The target is an acyl-CoA thioesterase from Bacteroidales.

Target sequence: MVMQEKVNNKNNKNRIVVNTPFLCTTPVQIRYTDYDMQGHINNSIYFNFFDTAKMDYFKKVRGNNMHWEDVTVVIANMNIDFYSPTRYFENVAVETQTIRLGDKSLTLVHRLVNTDDHQVKCVCSTVMVYLDPKTQQPATIPQYWRQAIRDYEGHDL

Starting minibinder: LSEKDIKSRMPKEEFIKKIGRIINSALEAGDSDVELSLNHKNGFFLLTISSDKGQTAVLARIKGDNVYIFESAENDEEKLEEIIRLYEAQ

Folding the sequences together gives this model.
């Protein structure tokens, strides 16, 4: 069972608690150009990390049936809680999980984790809306995608 | 909102770097977490960054490699509420 709390506009609550294991881990590369002058990574690259992890996640969910033209989603909302800076010498990866599967939308959670000490550096929730490839308008998530996500996560969605 | 309402423009890469500096500065200055919220509808996005040290809001569009800023504010509660209302009207 997944317990989820929206991070939207909560002054004293900013955490999503996910009690199901993350099955998707995506290594990410920190480059020299990703550092600020204090030696901390530029937090703007977190968006690139999460985009990379999202693509890796959907590829793993669909396996050999993955076609990019079938992934037509837009981000309606993204919330990120940054807990601590990530330093250039840290080994990090992004963990990804679907925590909600609605009619036309789904919610992913990403955690950026230090793979050596398991410290969570930040948590991101993303609400995505599925678009019909032909009309580019919000539409019901196709059953084959819905079933693939359910099969991958192995819990009730 | 239309093109005549654009107040500034910058390359997307420059905008991303500026946002990252705000987040890092807030993390280094305070004992609290930094919260970022990004909302998007009808081609507009509302970005807010909040911490114990204050809030920043930006209402903008991305087109190609550029970010077109319609409104922004830092630590100005009345302006922040105005920006949110303006975003909601889009």
């Amino acid at each position: 069972m997944v317990m989820q709390e929206k991070v939207n506009n909560k002054n004293n609550k900013n955490r999503i608690v996910v009690n199901t294991p993350f099955l998707c881990t995506t290594p990410v590369q920190i480059r020299y150009t990703d550092y600020d002058m204090q030696g901390h990574i530029n937090n703007s690259i977190y968006f690139n990390f999460f985009d990379t992890a999202k693509m890796d996640y959907f590829k793993k969910v669909r396996g050999n049936n993955m076609h990019w033209e079938d992934v037509t989603v837009v981000i309606a909302n993204m919330n990120i809680d940054f807990y601590s800076p990530t330093r250039y010498f840290e080994n990090v990866a992004v963990e990804t999980q679907t925590i909600r599967l609605g009619d036309k939308s789904l919610t992913l959670v990403h955690r950026l984790v230090n793979t050596d000490d398991h410290q969570v550096k930040c948590v991101c929730s993303t609400v995505m809306v599925y678009l019909d490839p032909k009309t580019q308008q919000p539409a019901t998530i196709p059953q084959y995608w819905r079933q693939a996500i359910r099969d991958y996560e192995g819990h009730d969605l | 909102l239309s093109e005549k309402d654009i107040k500034s423009r910058m390359p997307k890469e420059e905008f991303i770097k500026k946002i990252g500096r705000i987040i890092n500065s807030a993390l280094e200055a305070g004992d609290s977490d930094v919260e970022l919220s990004l909302n998007h509808k009808n081609g507009f996005f509302l970005l807010t960054i909040s911490s114990d040290k204050g809030q920043t809001a930006v209402l903008a569009r991305i087109k190609g490699d550029n970010v077109y800023i319609f409104e922004s504010a830092e630590n100005d509660e009345e302006k922040l509420e105005e920006i949110i209302r303006l975003y909601e009207a889009q």

All structures, and every verdict on whether a change strengthened, weakened or maintained binding, were computed rather than measured.

## Step 1: Ile6Phe and Thr48Ile

Ile6Phe, in a binder loop, and Thr48Ile, in strand 3, left predicted affinity about level. Neither position had a lasting contact with the target before or after. The binder shifted and its Ser37 lost a hydrogen bond to target Asn79, at no evident cost. The starting design remained the running best.

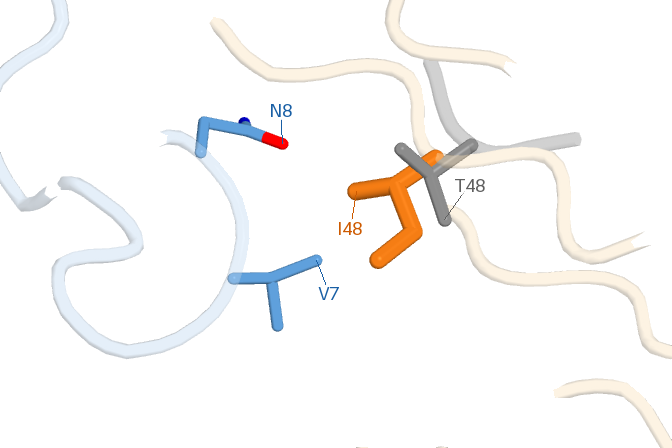
Thr48Ile is shown with target Val7 and Asn8, the old side chain in gray, the new in orange and the target's residues in blue. The close-ups each come from a single predicted structure, whose polar contacts are dashed; the description keeps to bonds found in a majority of the models.

## Step 2: Val34Ser

Val34Ser, in the loop before strand 2, was computed to be unfavorable and was dropped. Serine kept valine's backbone hydrogen bond and packing with target Phe82, but binder Asp33 lost contact with target Tyr83, and binder Leu36 with Phe82. A small polar residue probably supported this hydrophobic corner less well.

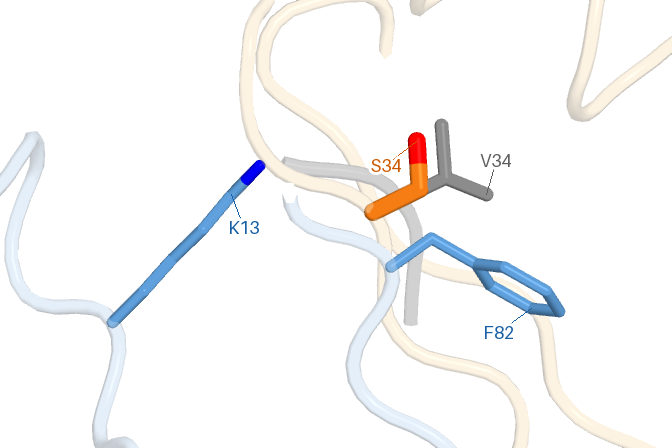
Val34Ser is shown with target Lys13 and Phe82.

## Step 3: Ile16Phe and Ser50Arg

With Ile16Phe in helix 1 and Ser50Arg in strand 3, predicted affinity rose, and both entered the running best. Isoleucine had rested on target Ser44, and the larger ring also reached target Phe47. Position 50 made no steady contact either way. The aromatic packing was a plausible cause, but neither replacement was tested alone.

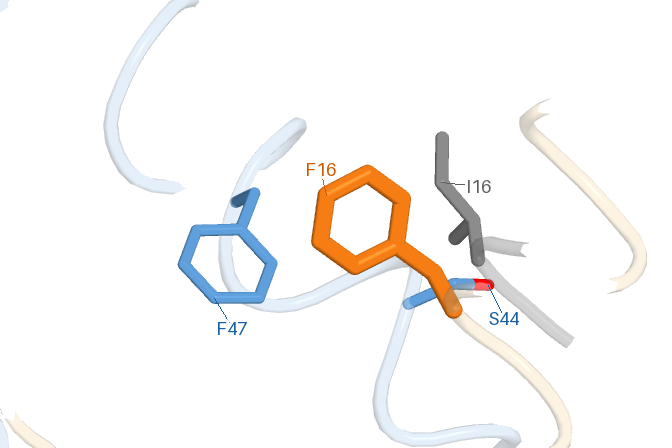
Ile16Phe is shown with target Ser44 and Phe47.

## Step 4: Asn24Val and Ser37Tyr

Asn24Val in helix 1 and Ser37Tyr in strand 2 came out behind in the prediction and were discarded. Valine packed against target His40 and Pro85, which asparagine had only grazed, while tyrosine traded serine's hydrogen bond to target Asn79 for packing. The binder's own His40 gained contact with target Ile75, but its Ile23, Glu28 and Asp33 all lost packing. Those losses may have outweighed the gains.

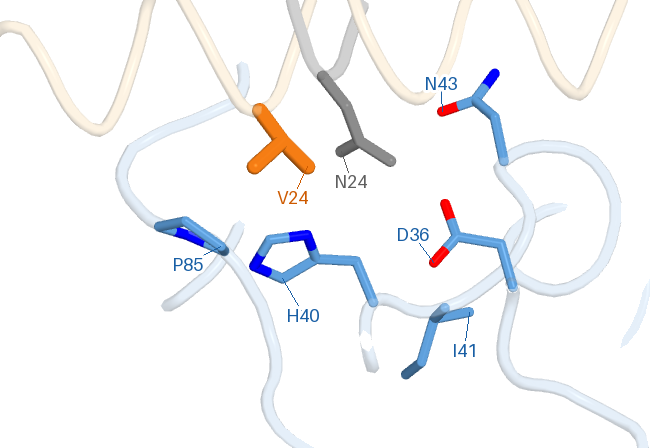
Asn24Val is shown with target Asp36, His40, Ile41, Asn43 and Pro85.

## Step 5: Asn39Trp and Gln55Ala

Asn39Trp in strand 2 and Gln55Ala in strand 4 were predicted to be harmless, and the running best stood. Tryptophan lay against target Asn77 instead of hydrogen bonding to it, and the backbone of binder Leu38 picked up a bond to Asn77, perhaps in compensation. Position 55 did not engage the target.

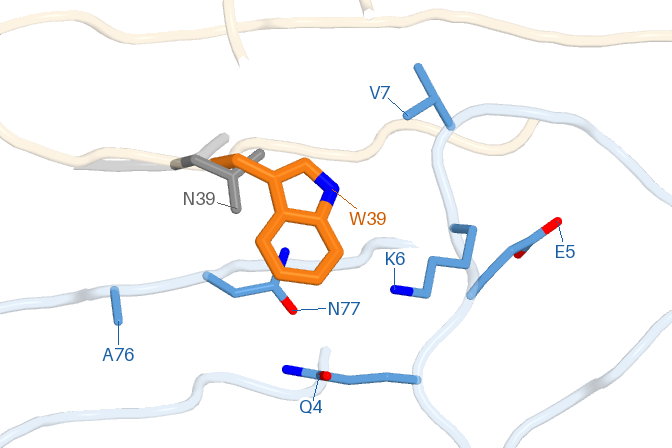
Asn39Trp is shown with target Gln4 to Val7, Ala76 and Asn77.

## Step 6: Glu28Leu and Leu36Arg

Glu28Leu in helix 1 and Leu36Arg in strand 2 were expected to hurt badly and were rejected. Leu28 still touched target His40 but gave up the hydrogen bond. Leu36 had nestled among target Phe47, Ile80 and Phe82. Arginine lost that packing, kept the backbone bond to Ile80 and hydrogen bonded to target Asn43 as the binder shifted. A charge in this hydrophobic patch was the likelier problem.

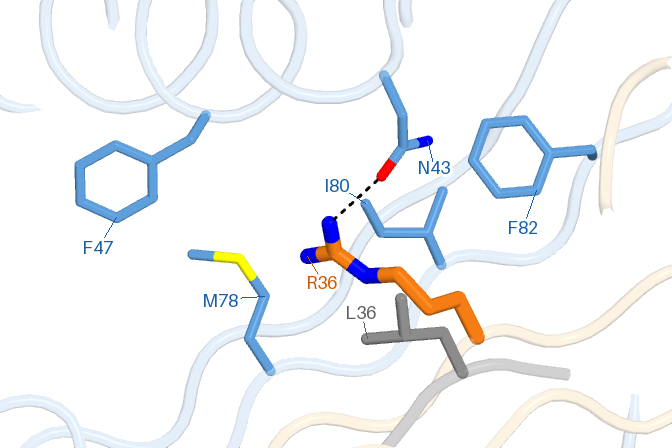
Leu36Arg is shown with target Asn43, Phe47, Met78, Ile80 and Phe82.

## Step 7: Glu35Asp and Leu36Arg

When Leu36Arg was paired with the neighboring Glu35Asp, predicted affinity fell sharply, and neither was kept. Glu35 had sat near the like charge of target Asp81, and aspartate is no less negative. The binder could not be placed reliably, so there were no new contacts to interpret, but the recurrence of Arg36 strengthened the suspicion against it.

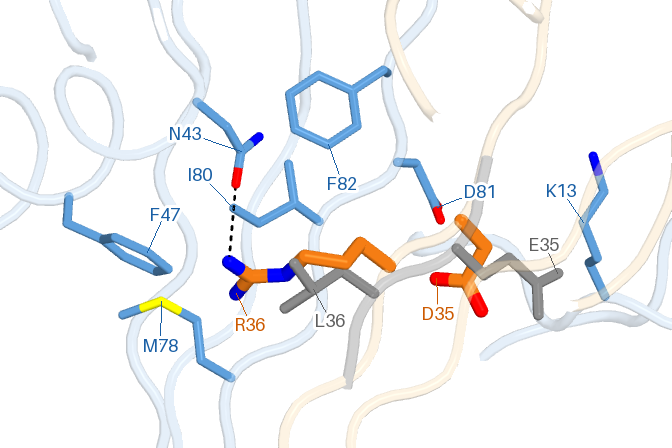
Leu36Arg and Glu35Asp are shown with target residues including Phe47, Ile80, Asp81 and Phe82.

## Step 8: Phe16Leu

Phe16Leu came out level in the prediction, so phenylalanine stayed. Leucine still met target Ser44, but neither it nor binder Leu36 now packed against target Phe47. The ring was evidently dispensable, which cast doubt on aromatic packing as the explanation for step 3.

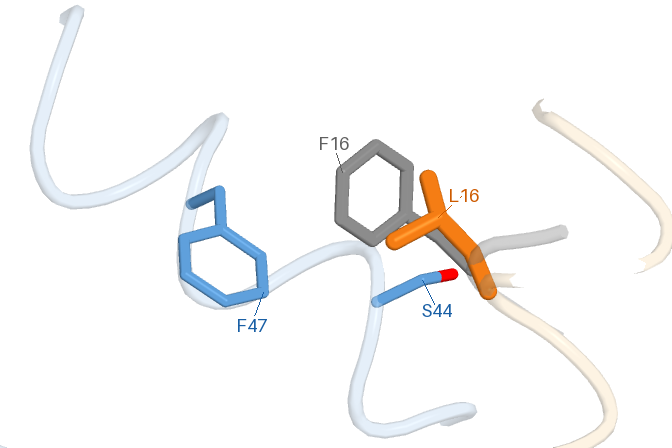
Phe16Leu is shown with target Ser44 and Phe47.

## Step 9: Asn24Ile and Leu36Tyr

Asn24Ile with Leu36Tyr was computed to be strongly unfavorable and was set aside. Ile24 leaned on target His40, and Tyr36 retained leucine's partners, but binder Phe16 and Ile23 lost their packing against target Ser44 and Asn43, respectively. The bulkier tyrosine may have nudged helix 1 away, although the contacts hardly explained so large a fall.

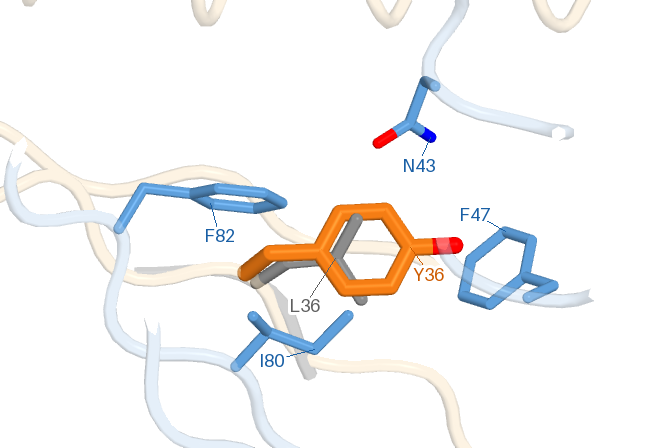
Leu36Tyr is shown with target Asn43, Phe47, Ile80 and Phe82.

## Step 10: Ser37Gln and Leu38Tyr

The strand 2 replacements Ser37Gln and Leu38Tyr were predicted to be neutral and were not adopted. Glutamine lost the hydrogen bond to target Asn79, while tyrosine kept the backbone pairing with target Met78 and added packing there. Among other changes, binder Arg21 gained a salt bridge to target Asp36 and binder Glu28 left target His40. Gains and losses seemed to cancel.

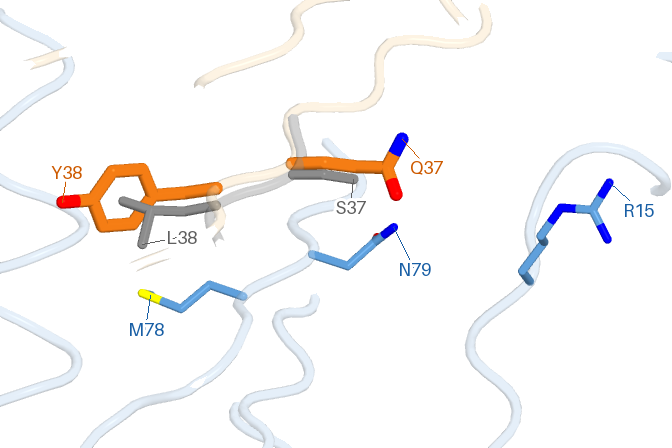
Leu38Tyr and Ser37Gln are shown with target Arg15, Met78 and Asn79.

## Step 11: His40Val

His40Val, in the binder's strand 2, was predicted to be helpful and joined the running best. Valine gave up histidine's hydrogen bond to the backbone of target Ile75 and preserved the backbone pairing with target Ala76. No new contact explained the gain. Beta-branched residues favor strands, so valine may have steadied the paired segment.

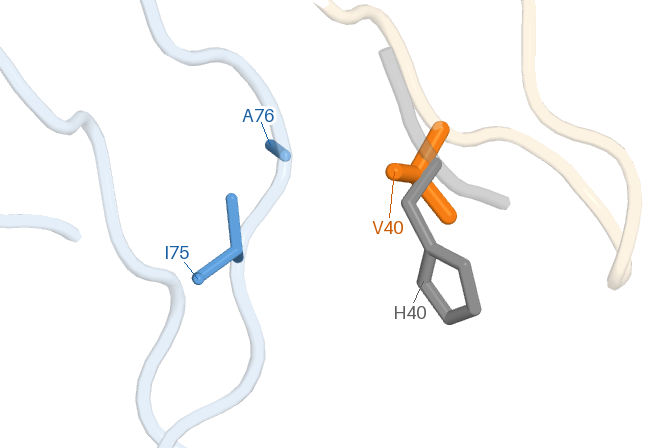
Binder His40Val is shown with target Ile75 and Ala76.

## Step 12: Arg21Lys and Ile23Tyr

Arg21Lys and Ile23Tyr, both in helix 1, came out far behind in the prediction and were dropped. Position 21 had no stable contact with either residue. Tyr23 kept isoleucine's packing against target Asn43 and Phe82 and added Tyr46. Binder Lys17 lost target Asn42, and binder Glu35 took over from Ser37 at target Asn79. Tyrosine may have been too large or polar here, though the contacts did not settle it.

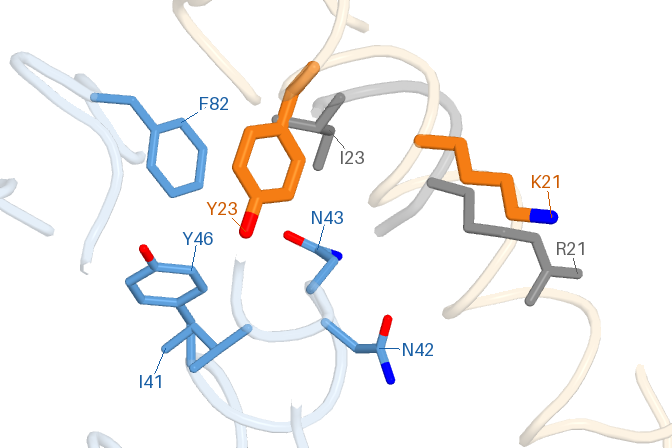
Ile23Tyr and Arg21Lys are shown with target Ile41, Asn42, Asn43, Tyr46 and Phe82.

## Step 13: Val34Leu and Glu35Lys

Val34Leu and Glu35Lys, where the loop enters strand 2, raised predicted affinity and were carried forward. Lysine turned the like-charge encounter with target Asp81 into a salt bridge and hydrogen bonded to the backbone of target Asn14. Leu34 kept valine's hold on target Phe82, and its backbone bonded to target Arg15. Binder Asp33 and Leu36 lost some packing, which the better charge match probably outweighed.

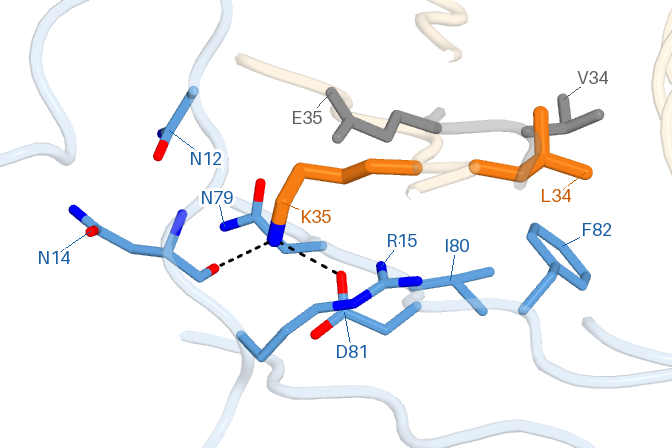
Glu35Lys and Val34Leu are shown with target residues including Asn14, Arg15, Asp81 and Phe82.

## Step 14: Phe16Tyr and Leu34Val

Phe16Tyr with Leu34Val was expected neither to help nor to hurt, leaving the running best unchanged. Tyrosine packed as phenylalanine had. Val34 still held target Phe82 but lost the bond to target Arg15, which engaged binder Ser32 and Asp33 instead. That valine could return without evident cost pointed to Lys35 as the main contributor in step 13.

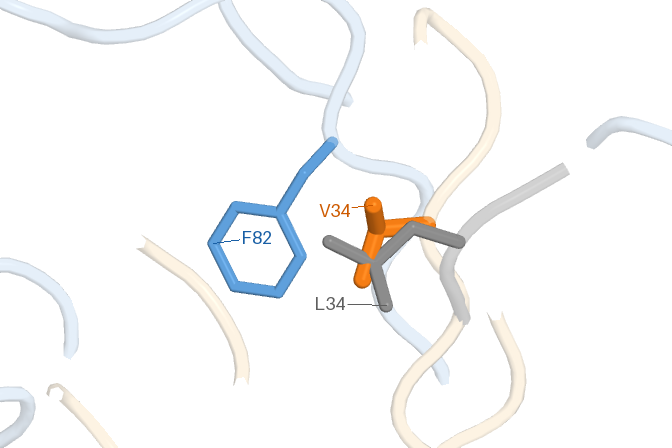
Leu34Val is shown with target Phe82.

## Step 15: Phe16Leu and Leu34Val

With Phe16Leu and Leu34Val, predicted affinity held steady, and neither was retained. Leu16 reached both target Ser44 and Phe47 this time, and the contacts around Val34 rearranged as in step 14. Either valine or leucine seemed adequate against target Phe82.

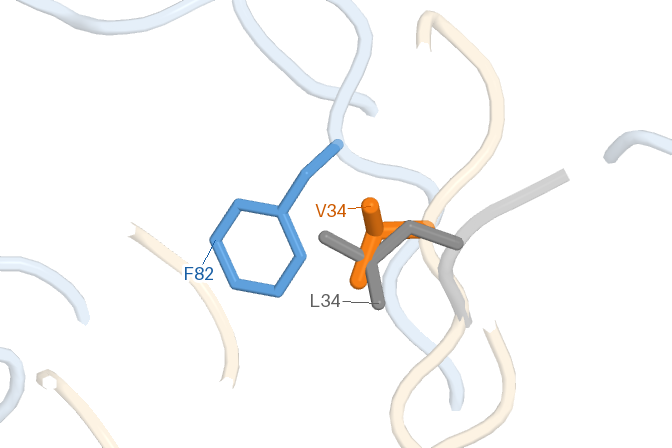
Leu34Val is shown beside target Phe82.

## Step 16: Glu81Asp

Glu81Asp, in the binder's helix 2, was computed to be neutral, so glutamate stayed. The shorter acid kept the hydrogen bond to target Asn9 but no longer packed against it, suggesting that this packing mattered little.

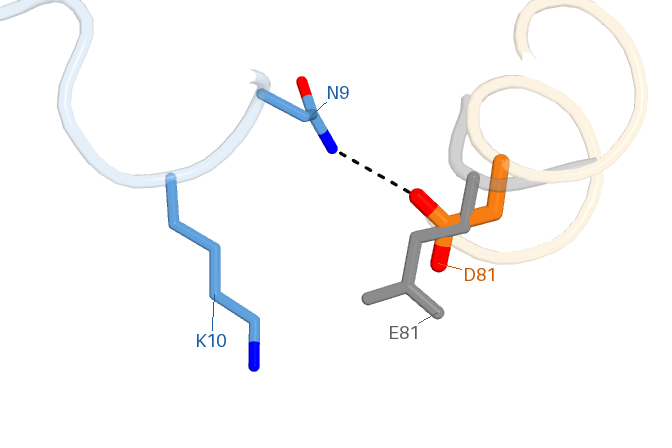
Binder Glu81Asp is shown with target Asn9 and Lys10.

## Step 17: Phe16Pro and Glu28Gln

Phe16Pro and Glu28Gln were predicted to be harmless but were not taken up. Proline lost target Phe47 and only brushed Ser44. Glutamine kept the hydrogen bond and packing with target His40 while forfeiting a salt bridge to target Arg87. Neither that charge pair nor a large residue at 16 appeared essential.

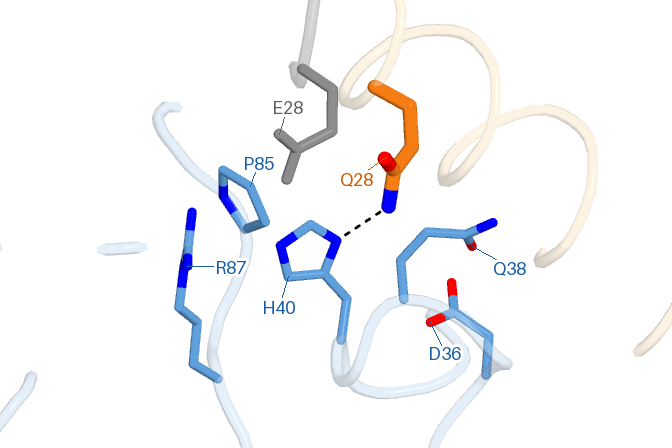
Glu28Gln is shown with target Asp36, Gln38, His40, Pro85 and Arg87.

## Step 18: Ile23Phe and Leu36Met

Ile23Phe with Leu36Met was predicted to be harmful and was rejected. Phe23 stayed against target Phe82. Met36 kept the backbone bond to target Ile80 but moved its packing from there to Phe47 and Phe82. Binder Leu27 lost Phe82 and binder Lys17 lost target Asn42, while binder Asn24 switched hydrogen-bond partners. Both new residues were hydrophobic, so shape was probably at issue.

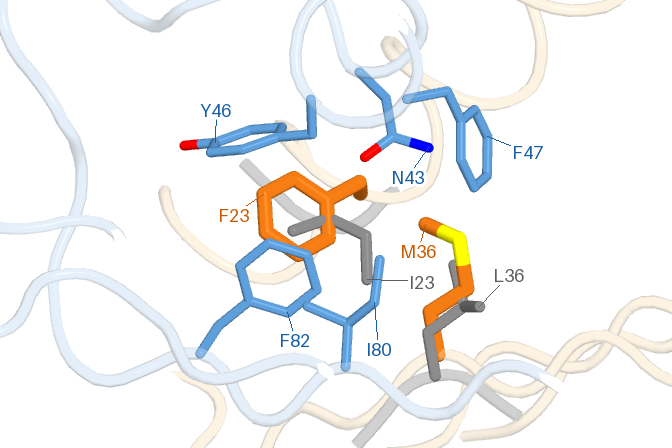
Leu36Met and Ile23Phe are shown with target Asn43, Tyr46, Phe47, Ile80 and Phe82.

## What the predictions favored

The overall best was the design from step 13, carrying Ile16Phe, Val34Leu, Glu35Lys, His40Val and Ser50Arg. It came out far ahead of the start in the prediction, with a confidently modelled interface.

Final sequence: LSEKDIKSRMPKEEFFKKIGRIINSALEAGDSDLKLSLNVKNGFFLLTIRSDKGQTAVLARIKGDNVYIFESAENDEEKLEEIIRLYEAQ

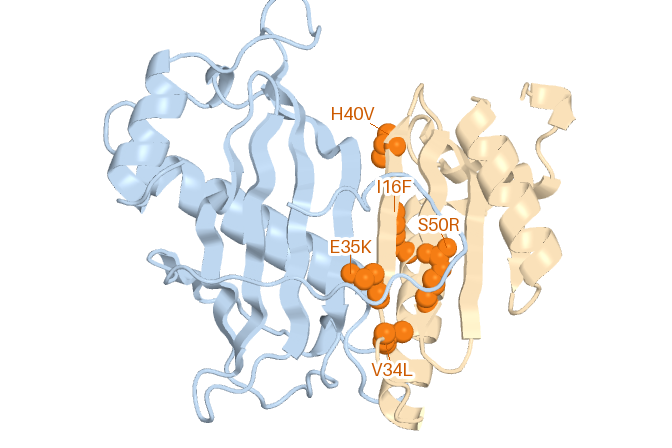
The whole final complex is shown with the target in pale blue, the binder in pale orange and side chains that differ from the start as orange spheres.

The predictions favored a binder that paired with the target's strand, the backbones of binder residues 34, 36, 38 and 40 bonding to target Phe82, Ile80, Met78 and Ala76. Along this stretch they preferred valine or leucine at 34, lysine at 35 facing target Asp81, leucine at 36, and valine over histidine at 40.

Helix 1 covered the adjoining surface, with binder Ile23 and Leu27 on target Phe82 and the polar Asn24 and Glu28 at target His40. Glutamine also served at 28, and position 16 accepted very different side chains. In the final model, strand 3 and helix 2 also held the target loop from Lys6 to Asn9. There binder Arg50 bonded to the backbone of target Asn8 and lay against Asn9, a possible contribution to the gain in step 3.

The predictions argued against serine at 34 and, less directly, an acid at 35. The largest losses came with arginine or tyrosine at 36 and tyrosine at 23. Each was accompanied by another replacement, but every variant that altered either position fell behind, so the safest choice beside target Phe82 appeared to be compact, branched hydrophobic side chains, without added charge or aromatic bulk.